Client: The target is a UrcA family protein from Parvibaculum: MRKTMNILAASAFAAGTALSALPAAAAPTPASELSTGDAEELCSRLDEQFQFTMKFKADLPYADKARALHQSGVEKCEGGNPAEGVSDLRQSLKTMYVEPSTL

The starting nanobody is: QVQLVESGGGLVQAGGSLRLSCAASGYTDSVDAYGWFRQAPGKEREGVAAMSANGIFTLYADSVKGRFTISRDKGKNTVYLQMDSLKPEDTATYYCAAAEPSGRGGLFTHWGQGTQVTVSS

Structure prediction before any mutation:
């Protein structure tokens, strides 16, 4: 099934819907401030979120960029740099207009 | 196999609310995501909302974010779509769908019959 470009036109962000979309003020802890344990847990959580998101958004124009960021993030998470991995995984999800999960 | 049956559609005034239900039965253990899709006459079917079967993740189309909420009652094996602040452009046939981890990411392979939602101005 091909998804429409209207999902990609998240330029509705520019329409000032932020007040009605204040989902969670649980602002994510910056990657540089995460404990190693939290960073490792987020690595797993954000990877799962990416896999779920791809069931819905895989055919969109930004999907290749998101895949590249995701691959970079997973490599860092598995390579002993979980905080840097979390940073890339968050950016992958944001590239798809998805709010990254928190712990 | 998984069977999906939608209900709760109808006619509603703009600004109103509806709650759609999707009863899932059969071999639901293999489902890893549920979704709601819609199709208006003359348009391609589009994704509206999805959730992982374990309930941890949800996703919404930008056009419905803040107005629609997907949820699931695991005990009743039922997926819901709460639709608030409805607009005439939400008029469509709404379909419940289920995805399996059969190695094809992004594939919803089980579909309900659809339920009509009509939003009058």
């Amino acid at each position: 099934m091909r998804k429409t470009m209207n999902i990609l036109a998240a330029s509705a962000f520019a329409a000032g819907t932020a007040l009605s979309a204040l989902p969670a003020a649980a602002a994510p802890t910056p990657a540089s401030e995460l404990s190693t344990g939290d960073a490792e847990e987020l690595c797993s959580r954000l990877d799962e979120q990416f896999q779920f998101t791809m069931k819905f958004k895989a055919d969109l124009p930004y999907a290749d960029k998101a895949r590249a960021l995701h691959q970079s993030g997973v490599e860092k998470c598995e390579g002993g740099n979980p905080a840097e991995g979390v940073s890339d995984l968050r950016q992958s999800l944001k590239t798809m207009y998805v709010e990254p999960s928190t712990l | 196999q998984v069977q999906l049956v939608e209900s709760g559609g109808g006619l509603v005034q703009a600004g109103g609310s509806l709650r759609l239900s999707c009863a899932a039965s059969g071999y639901t253990d293999s489902v890893d995501a549920y979704g709601w899709f819609r199709q208006a006459p003359g348009k391609e079917r589009e994704g509206v909302a999805a959730m992982s079967a374990n309930g941890i993740f949800t996703l919404y189309a930008d056009s419905v974010k803040g107005r629609f909420t997907i949820s699931r009652d695991k005990g009743k094996n039922t997926v819901y779509l709460q639709m608030d602040s409805l607009k005439p452009e939400d008029t469509a046939t709404y379909y419940c769908a289920a995805a399996e981890p059969s190695g094809r990411g992004g594939l919803f392979t089980h579909w309900g019959q659809g339920t009509q939602v009509t939003v009058s101005s």

Consultant: Every structure and binding effect discussed here comes from computation, and none from laboratory measurement.

Client: Numbering each chain sequentially, the first trial gives the nanobody phenylalanine in place of Ala33 in CDR1 and lysine in place of Ile56 in CDR2. Ala33 rests against the target's Phe52, and Ile56 grazes its Arg45. What happens?

Consultant: The variant is predicted to bind worse than the starting design, our reference, and has no reliable pose. The ring may crowd Phe52, or the lysine may repel Arg45.

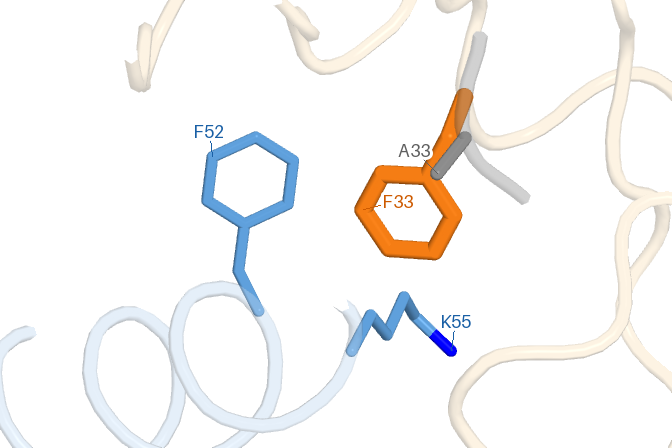
Phenylalanine in place of Ala33 near target Phe52 and Lys55, with the old side chain gray, the new one orange and target residues blue. These views use one predicted model apiece and draw its polar contacts as dashes; the text follows the consensus of the predictions, so the two can differ.

Client: What about isoleucine in place of Ala50, valine in place of Phe57 and methionine in place of Leu59, all in CDR2? Each old residue touches the target's Phe52. Ala50 also meets its Phe56; Phe57 its Arg45, Glu48 and Gln49; and Leu59 its Thr53, Phe56 and Val98.

Consultant: This underperforms badly in silico, without a dependable placement. Reshaping so much of the surface around Phe52 probably spoils the hydrophobic fit.

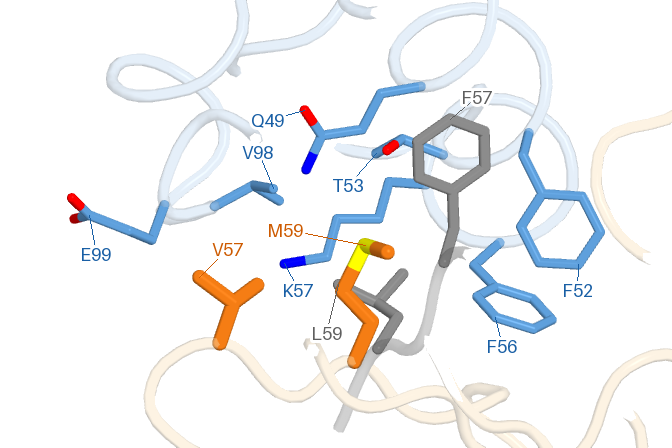
Methionine in place of Leu59 and valine in place of Phe57, with target Gln49, Phe52, Thr53 and Phe56.

Client: And just leucine in place of Phe57, whose ring lies along the target's helix from Arg45 to Phe52?

Consultant: That is expected to hurt, and the pose becomes uncertain. Leucine is still hydrophobic, so the missing feature may be the broad, flat ring.

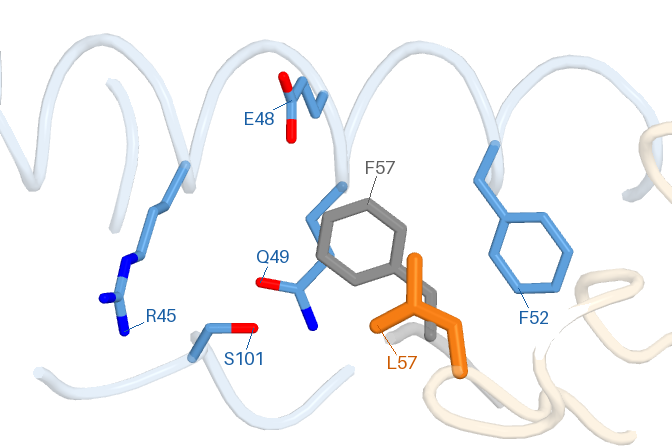
Leucine in place of Phe57, with target Arg45, Glu48, Gln49 and Phe52.

Client: Take tyrosine in place of Phe57, serine in place of Thr58, and serine in place of Gly106 in CDR3. Besides Phe57's helix contacts, Thr58 brushes the target's Phe52 and Gly106 its Lys55.

Consultant: Binding is predicted to be worse, with no trustworthy pose. Tyrosine keeps a ring, but its hydroxyl may be awkward to accommodate. The serines could also be responsible.

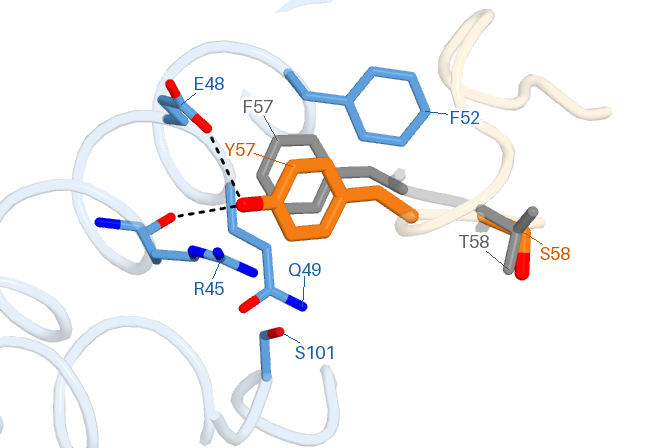
Tyrosine in place of Phe57 and serine in place of Thr58, with target Glu48, Gln49 and Phe52.

Client: How about glutamate in place of Ala50, which sits against the target's Phe52 and Phe56, plus leucine in place of Gly106, at the edge of its Lys55?

Consultant: The pair is expected to hurt greatly, and no convincing complex forms. Burying a charge against aromatic rings is costly, which makes glutamate a plausible cause, though leucine could also disturb the loop.

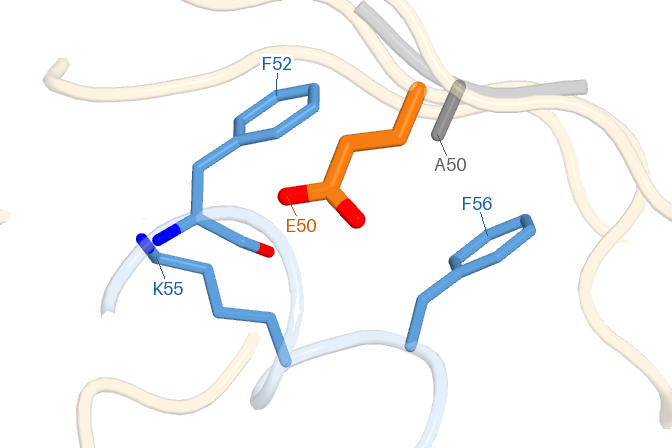
Glutamate in place of Ala50, with target Phe52, Lys55 and Phe56.

Client: Suppose the only edit is threonine in place of Phe57, the ring against the target's Arg45, Glu48, Gln49 and Phe52.

Consultant: It is predicted to bind far worse and has no settled position. A short, polar side chain probably cannot cover that stretch of helix.

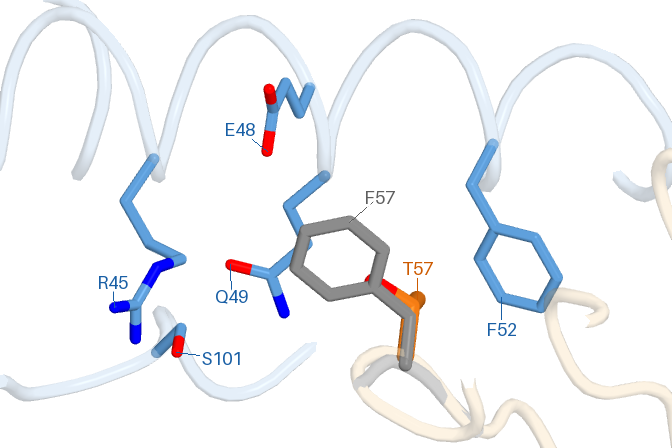
Threonine in place of Phe57, with target Arg45, Glu48, Gln49 and Phe52.

Client: In CDR3, what of leucine in place of Pro101 and serine in place of Gly106? Pro101 has no lasting target contact, and Gly106 only skims the target's Lys55.

Consultant: The variant performs about the same in silico, so the reference stays. Leu101 makes no lasting contact either, Ser106 still skims Lys55, and the binder's Leu59 loses the target's Val98. Both edited sites seem peripheral in this design.

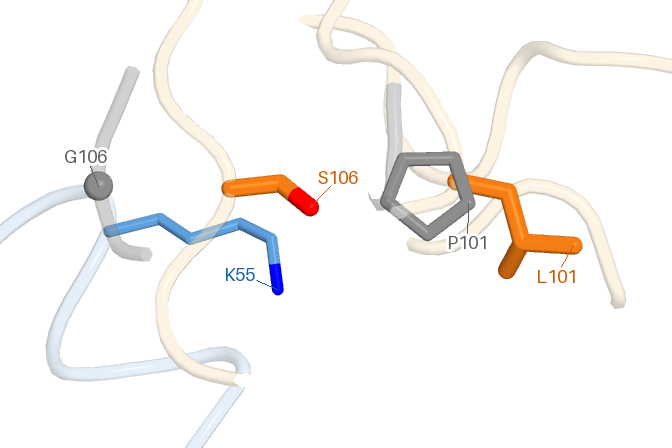
Serine in place of Gly106 and leucine in place of Pro101, with target Lys55.

Client: What does valine in place of Phe57 do alone, at that contact with the target's Phe52 and neighboring helix?

Consultant: It underperforms by a wide margin in silico, and its placement is unreliable. Valine resembles threonine in shape but is nonpolar, so lost size looks more important than polarity.

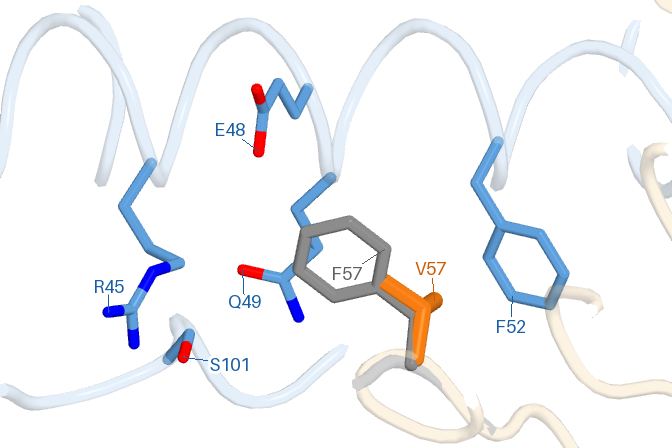
Valine in place of Phe57, with target Arg45, Glu48, Gln49 and Phe52.

Client: And tyrosine in place of Ala33, whose methyl group touches the target's Phe52?

Consultant: This is expected to hurt severely, leaving no credible pose. Together with the earlier phenylalanine variant, it suggests there is no room for a ring here.

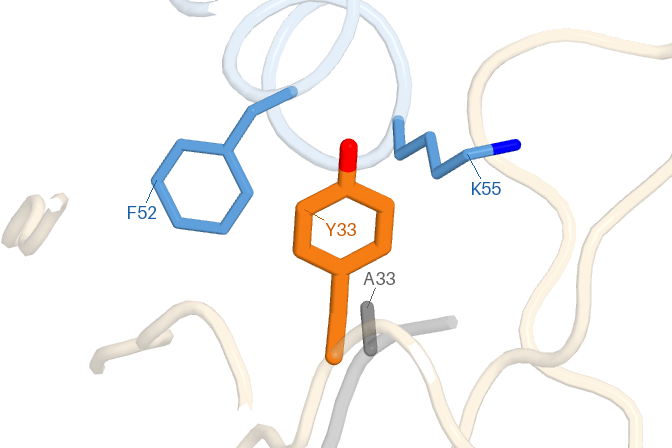
Tyrosine in place of Ala33, with target Phe52 and Lys55.

Client: Consider tryptophan in place of Ala50, threonine in place of Phe57 and tyrosine in place of Gly106. Ala50 and Phe57 both contact the target's Phe52, and Gly106 lies at the fringe of its Lys55.

Consultant: Predicted binding is much worse, and the docking is uncertain. Thr57 alone already gives a large drop, so this says little about the added rings.

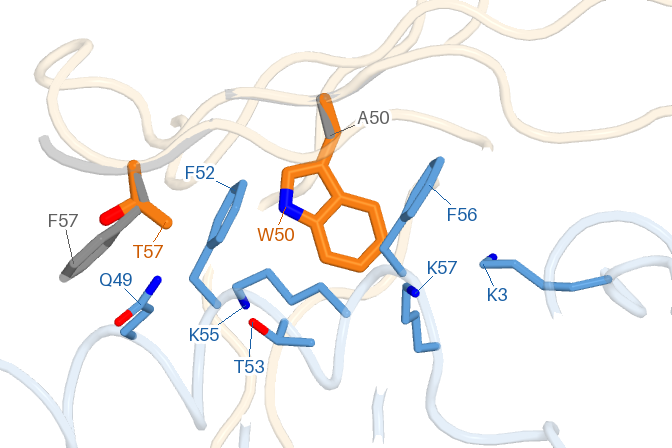
Threonine in place of Phe57 and tryptophan in place of Ala50, with target Gln49, Phe52, Lys55 and Phe56.

Client: What about glycine in place of Leu107, a CDR3 residue that just reaches the target's Lys55?

Consultant: It is predicted to bind far better and becomes the reference. Gly107 also just reaches Lys55, so the contacts don't explain the gain. Removing bulk or freeing the backbone may let the loop settle more comfortably.

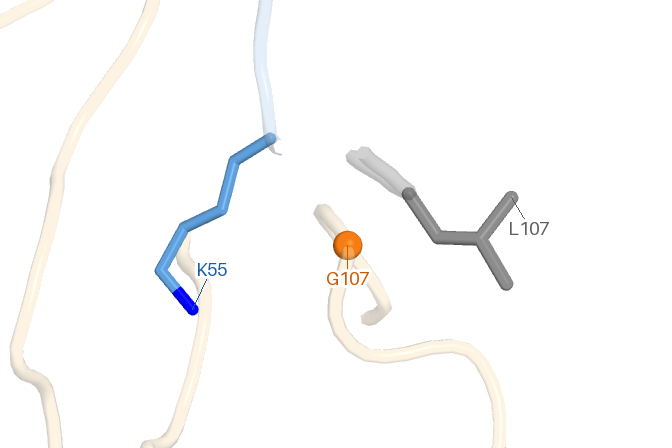
Glycine in place of Leu107, with target Lys55.

Client: With Gly107 kept, take glycine in place of Ala99 and methionine in place of Phe108. Both old CDR3 residues press against the target's Lys55.

Consultant: This outperforms the reference in silico, and both edits carry forward. Met108 stays against Lys55, Gly99 touches it only lightly, and the binder's Gly105 gains a backbone hydrogen bond to the target's Arg67. A slimmer, more flexible loop may fit better, though neither edit can be credited separately.

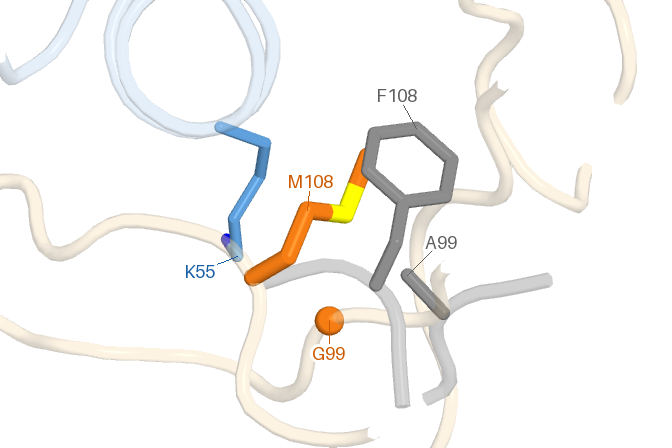
Methionine in place of Phe108 and glycine in place of Ala99, with target Lys55.

Client: On this background, how does isoleucine in place of Phe57 fare? The ring still spans the target's Arg45, Glu48, Gln49 and Phe52.

Consultant: It is expected to hurt a great deal. Ile57 keeps only Phe52, and the binder's Asn54 loses a hydrogen bond to the target's Glu48. A branched aliphatic side chain apparently cannot cover what the ring does.

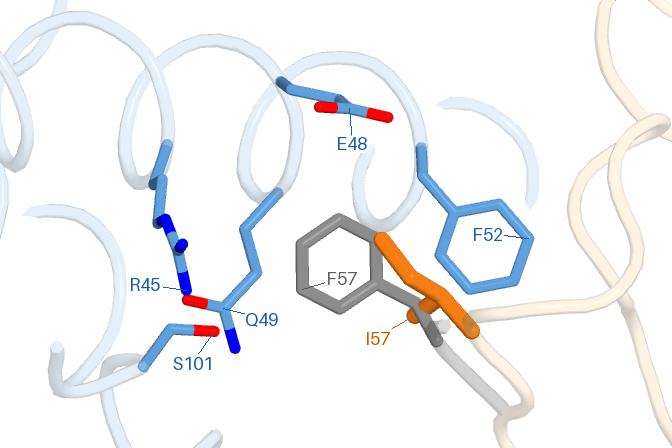
Isoleucine in place of Phe57, with target Arg45, Glu48, Gln49 and Phe52.

Client: Then tryptophan in place of Thr58 and threonine in place of Leu59? Thr58 grazes the target's Phe52, while Leu59 nestles against its Phe52, Thr53 and Phe56.

Consultant: The combination underperforms in silico. Trp58 still only grazes Phe52, and Thr59 loses Thr53. Hydrogen bonds from the binder's Asn54 and Gly105 to the target's Glu48 and Arg67 also disappear. Threonine may fill this hydrophobic patch poorly, while tryptophan adds no packing to compensate.

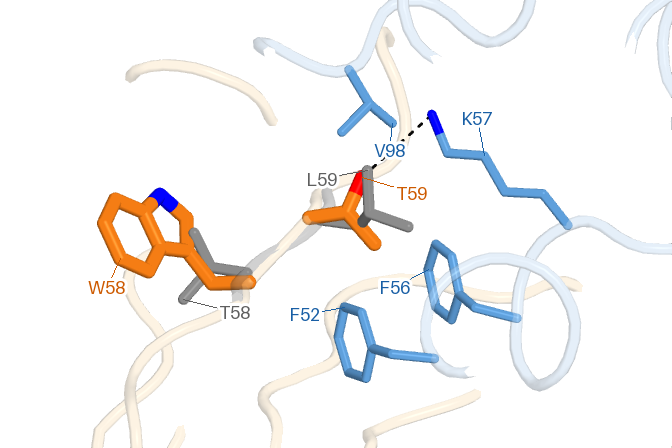
Threonine in place of Leu59 and tryptophan in place of Thr58, with target Phe52 and Phe56.

Client: What follows from glycine in place of Asp32 in CDR1 and threonine in place of Gly106? Asp32 forms a salt bridge with the target's Lys55, and Gly106 brushes its Met54 and Lys55.

Consultant: The design is predicted to bind much worse. The pose shifts, and neither new residue holds a target contact. The binder's Met108 leaves Lys55, and its Gly105 loses the bond to the target's Arg67. The salt bridge may be an anchor, though a branched threonine could also distort CDR3.

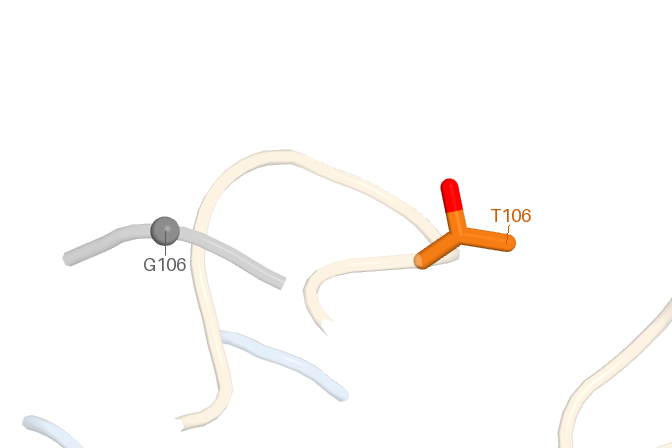
Threonine in place of the binder's Gly106.

Client: And leucine in place of Gly107 with phenylalanine in place of Met108, restoring the starting residues? Gly107 lightly touches the target's Met54, Lys55 and Ala58, and Met108 lies against that lysine.

Consultant: In silico, this underperforms heavily. Phe108 contacts the target's Lys55 and Phe56, but Leu107 grazes only Lys55, and the binder's Gly105 no longer bonds to the target's Arg67. Bulk probably hinders the loop's approach, consistent with the earlier result for Gly107 alone.

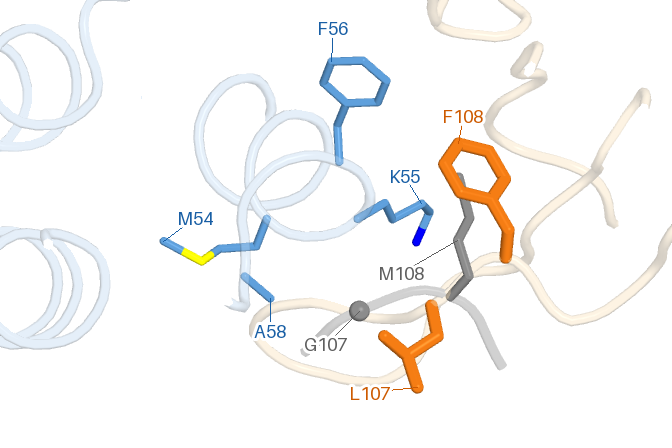
Phenylalanine in place of Met108 and leucine in place of Gly107, with target Met54, Lys55, Phe56 and Ala58.

Client: What about tryptophan in place of Phe57, aspartate in place of Glu100 and asparagine in place of Gly103? Phe57 covers the target's Arg45, Glu48, Gln49 and Phe52. In CDR3, Glu100 has a backbone hydrogen bond to the target's Lys55, and Gly103 skims its Gln51 and His70.

Consultant: Together they are expected to help, giving a new reference. Trp57 gives up Arg45, keeps the other helix contacts and hydrogen bonds to the target's Ser101. Asp100 merely brushes Lys55, and Asn103 has no stable contact. The binder's Arg104 now rests on the target's Gln51, while its Ala33 loses packing with Lys55 and its Asn54 loses the bond to Glu48. Tryptophan's broad ring and hydrogen bond donor plausibly suit this site, but no trial isolates it.

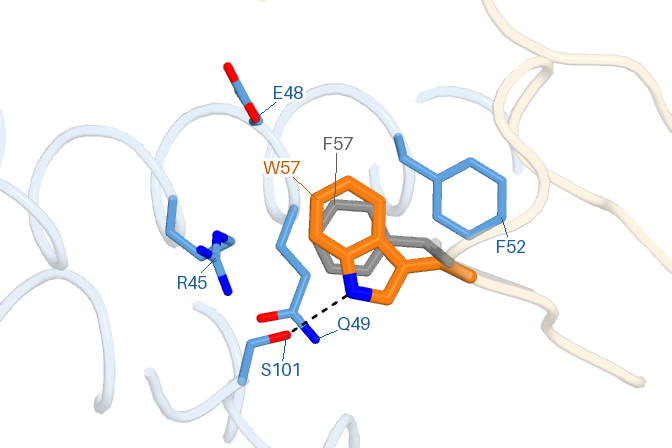
Tryptophan in place of Phe57, with target Glu48, Gln49, Phe52 and Ser101.

Client: Which design is best overall?

Consultant: That one, carrying Trp57, Gly99, Asp100, Asn103, Gly107 and Met108. It is predicted to bind far better than the start, with a confidently modelled interface: QVQLVESGGGLVQAGGSLRLSCAASGYTDSVDAYGWFRQAPGKEREGVAAMSANGIWTLYADSVKGRFTISRDKGKNTVYLQMDSLKPEDTATYYCAAGDPSNRGGGMTHWGQGTQVTVSS

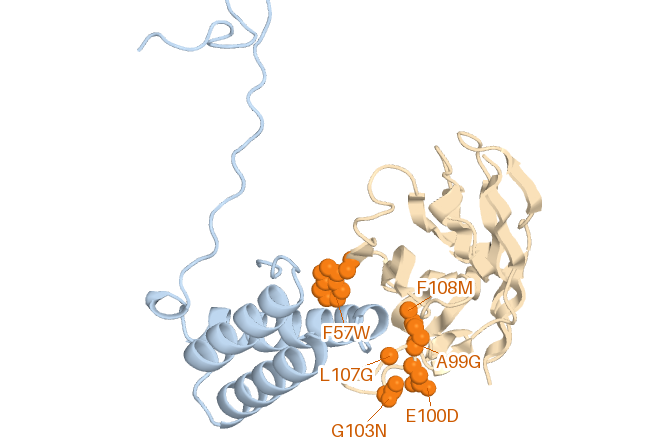
The whole final complex, with the target pale blue, the binder pale orange and side chains that differ from the start as orange spheres.

Client: So what does this target want from a binder?

Consultant: The predictions favor a close fit around the target's helical Phe52 and Phe56. The binder provides it with small Ala33, Ala50 and Ser52, and hydrophobic Leu59 and framework Phe37. Its position 57 wants a broad ring, phenylalanine or, alongside the accompanying edits, tryptophan. The one tyrosine variant fares worse.

They also favor acidic Asp32 and flexible Met108 against the target's Lys55, and a lean CDR3 with glycine at 107. In the final model, the binder's Arg104 forms a salt bridge with the target's Asp47, and its Gly105 backbone bonds to the target's Gln51 and Arg67.

On the binder, the predictions argue against rings at 33, aliphatic or small polar residues at 57, and leucine at 107. Bulk or charge at 50, threonine at 59 and removal of Asp32 also look unfavorable, though those edits appear only in combinations.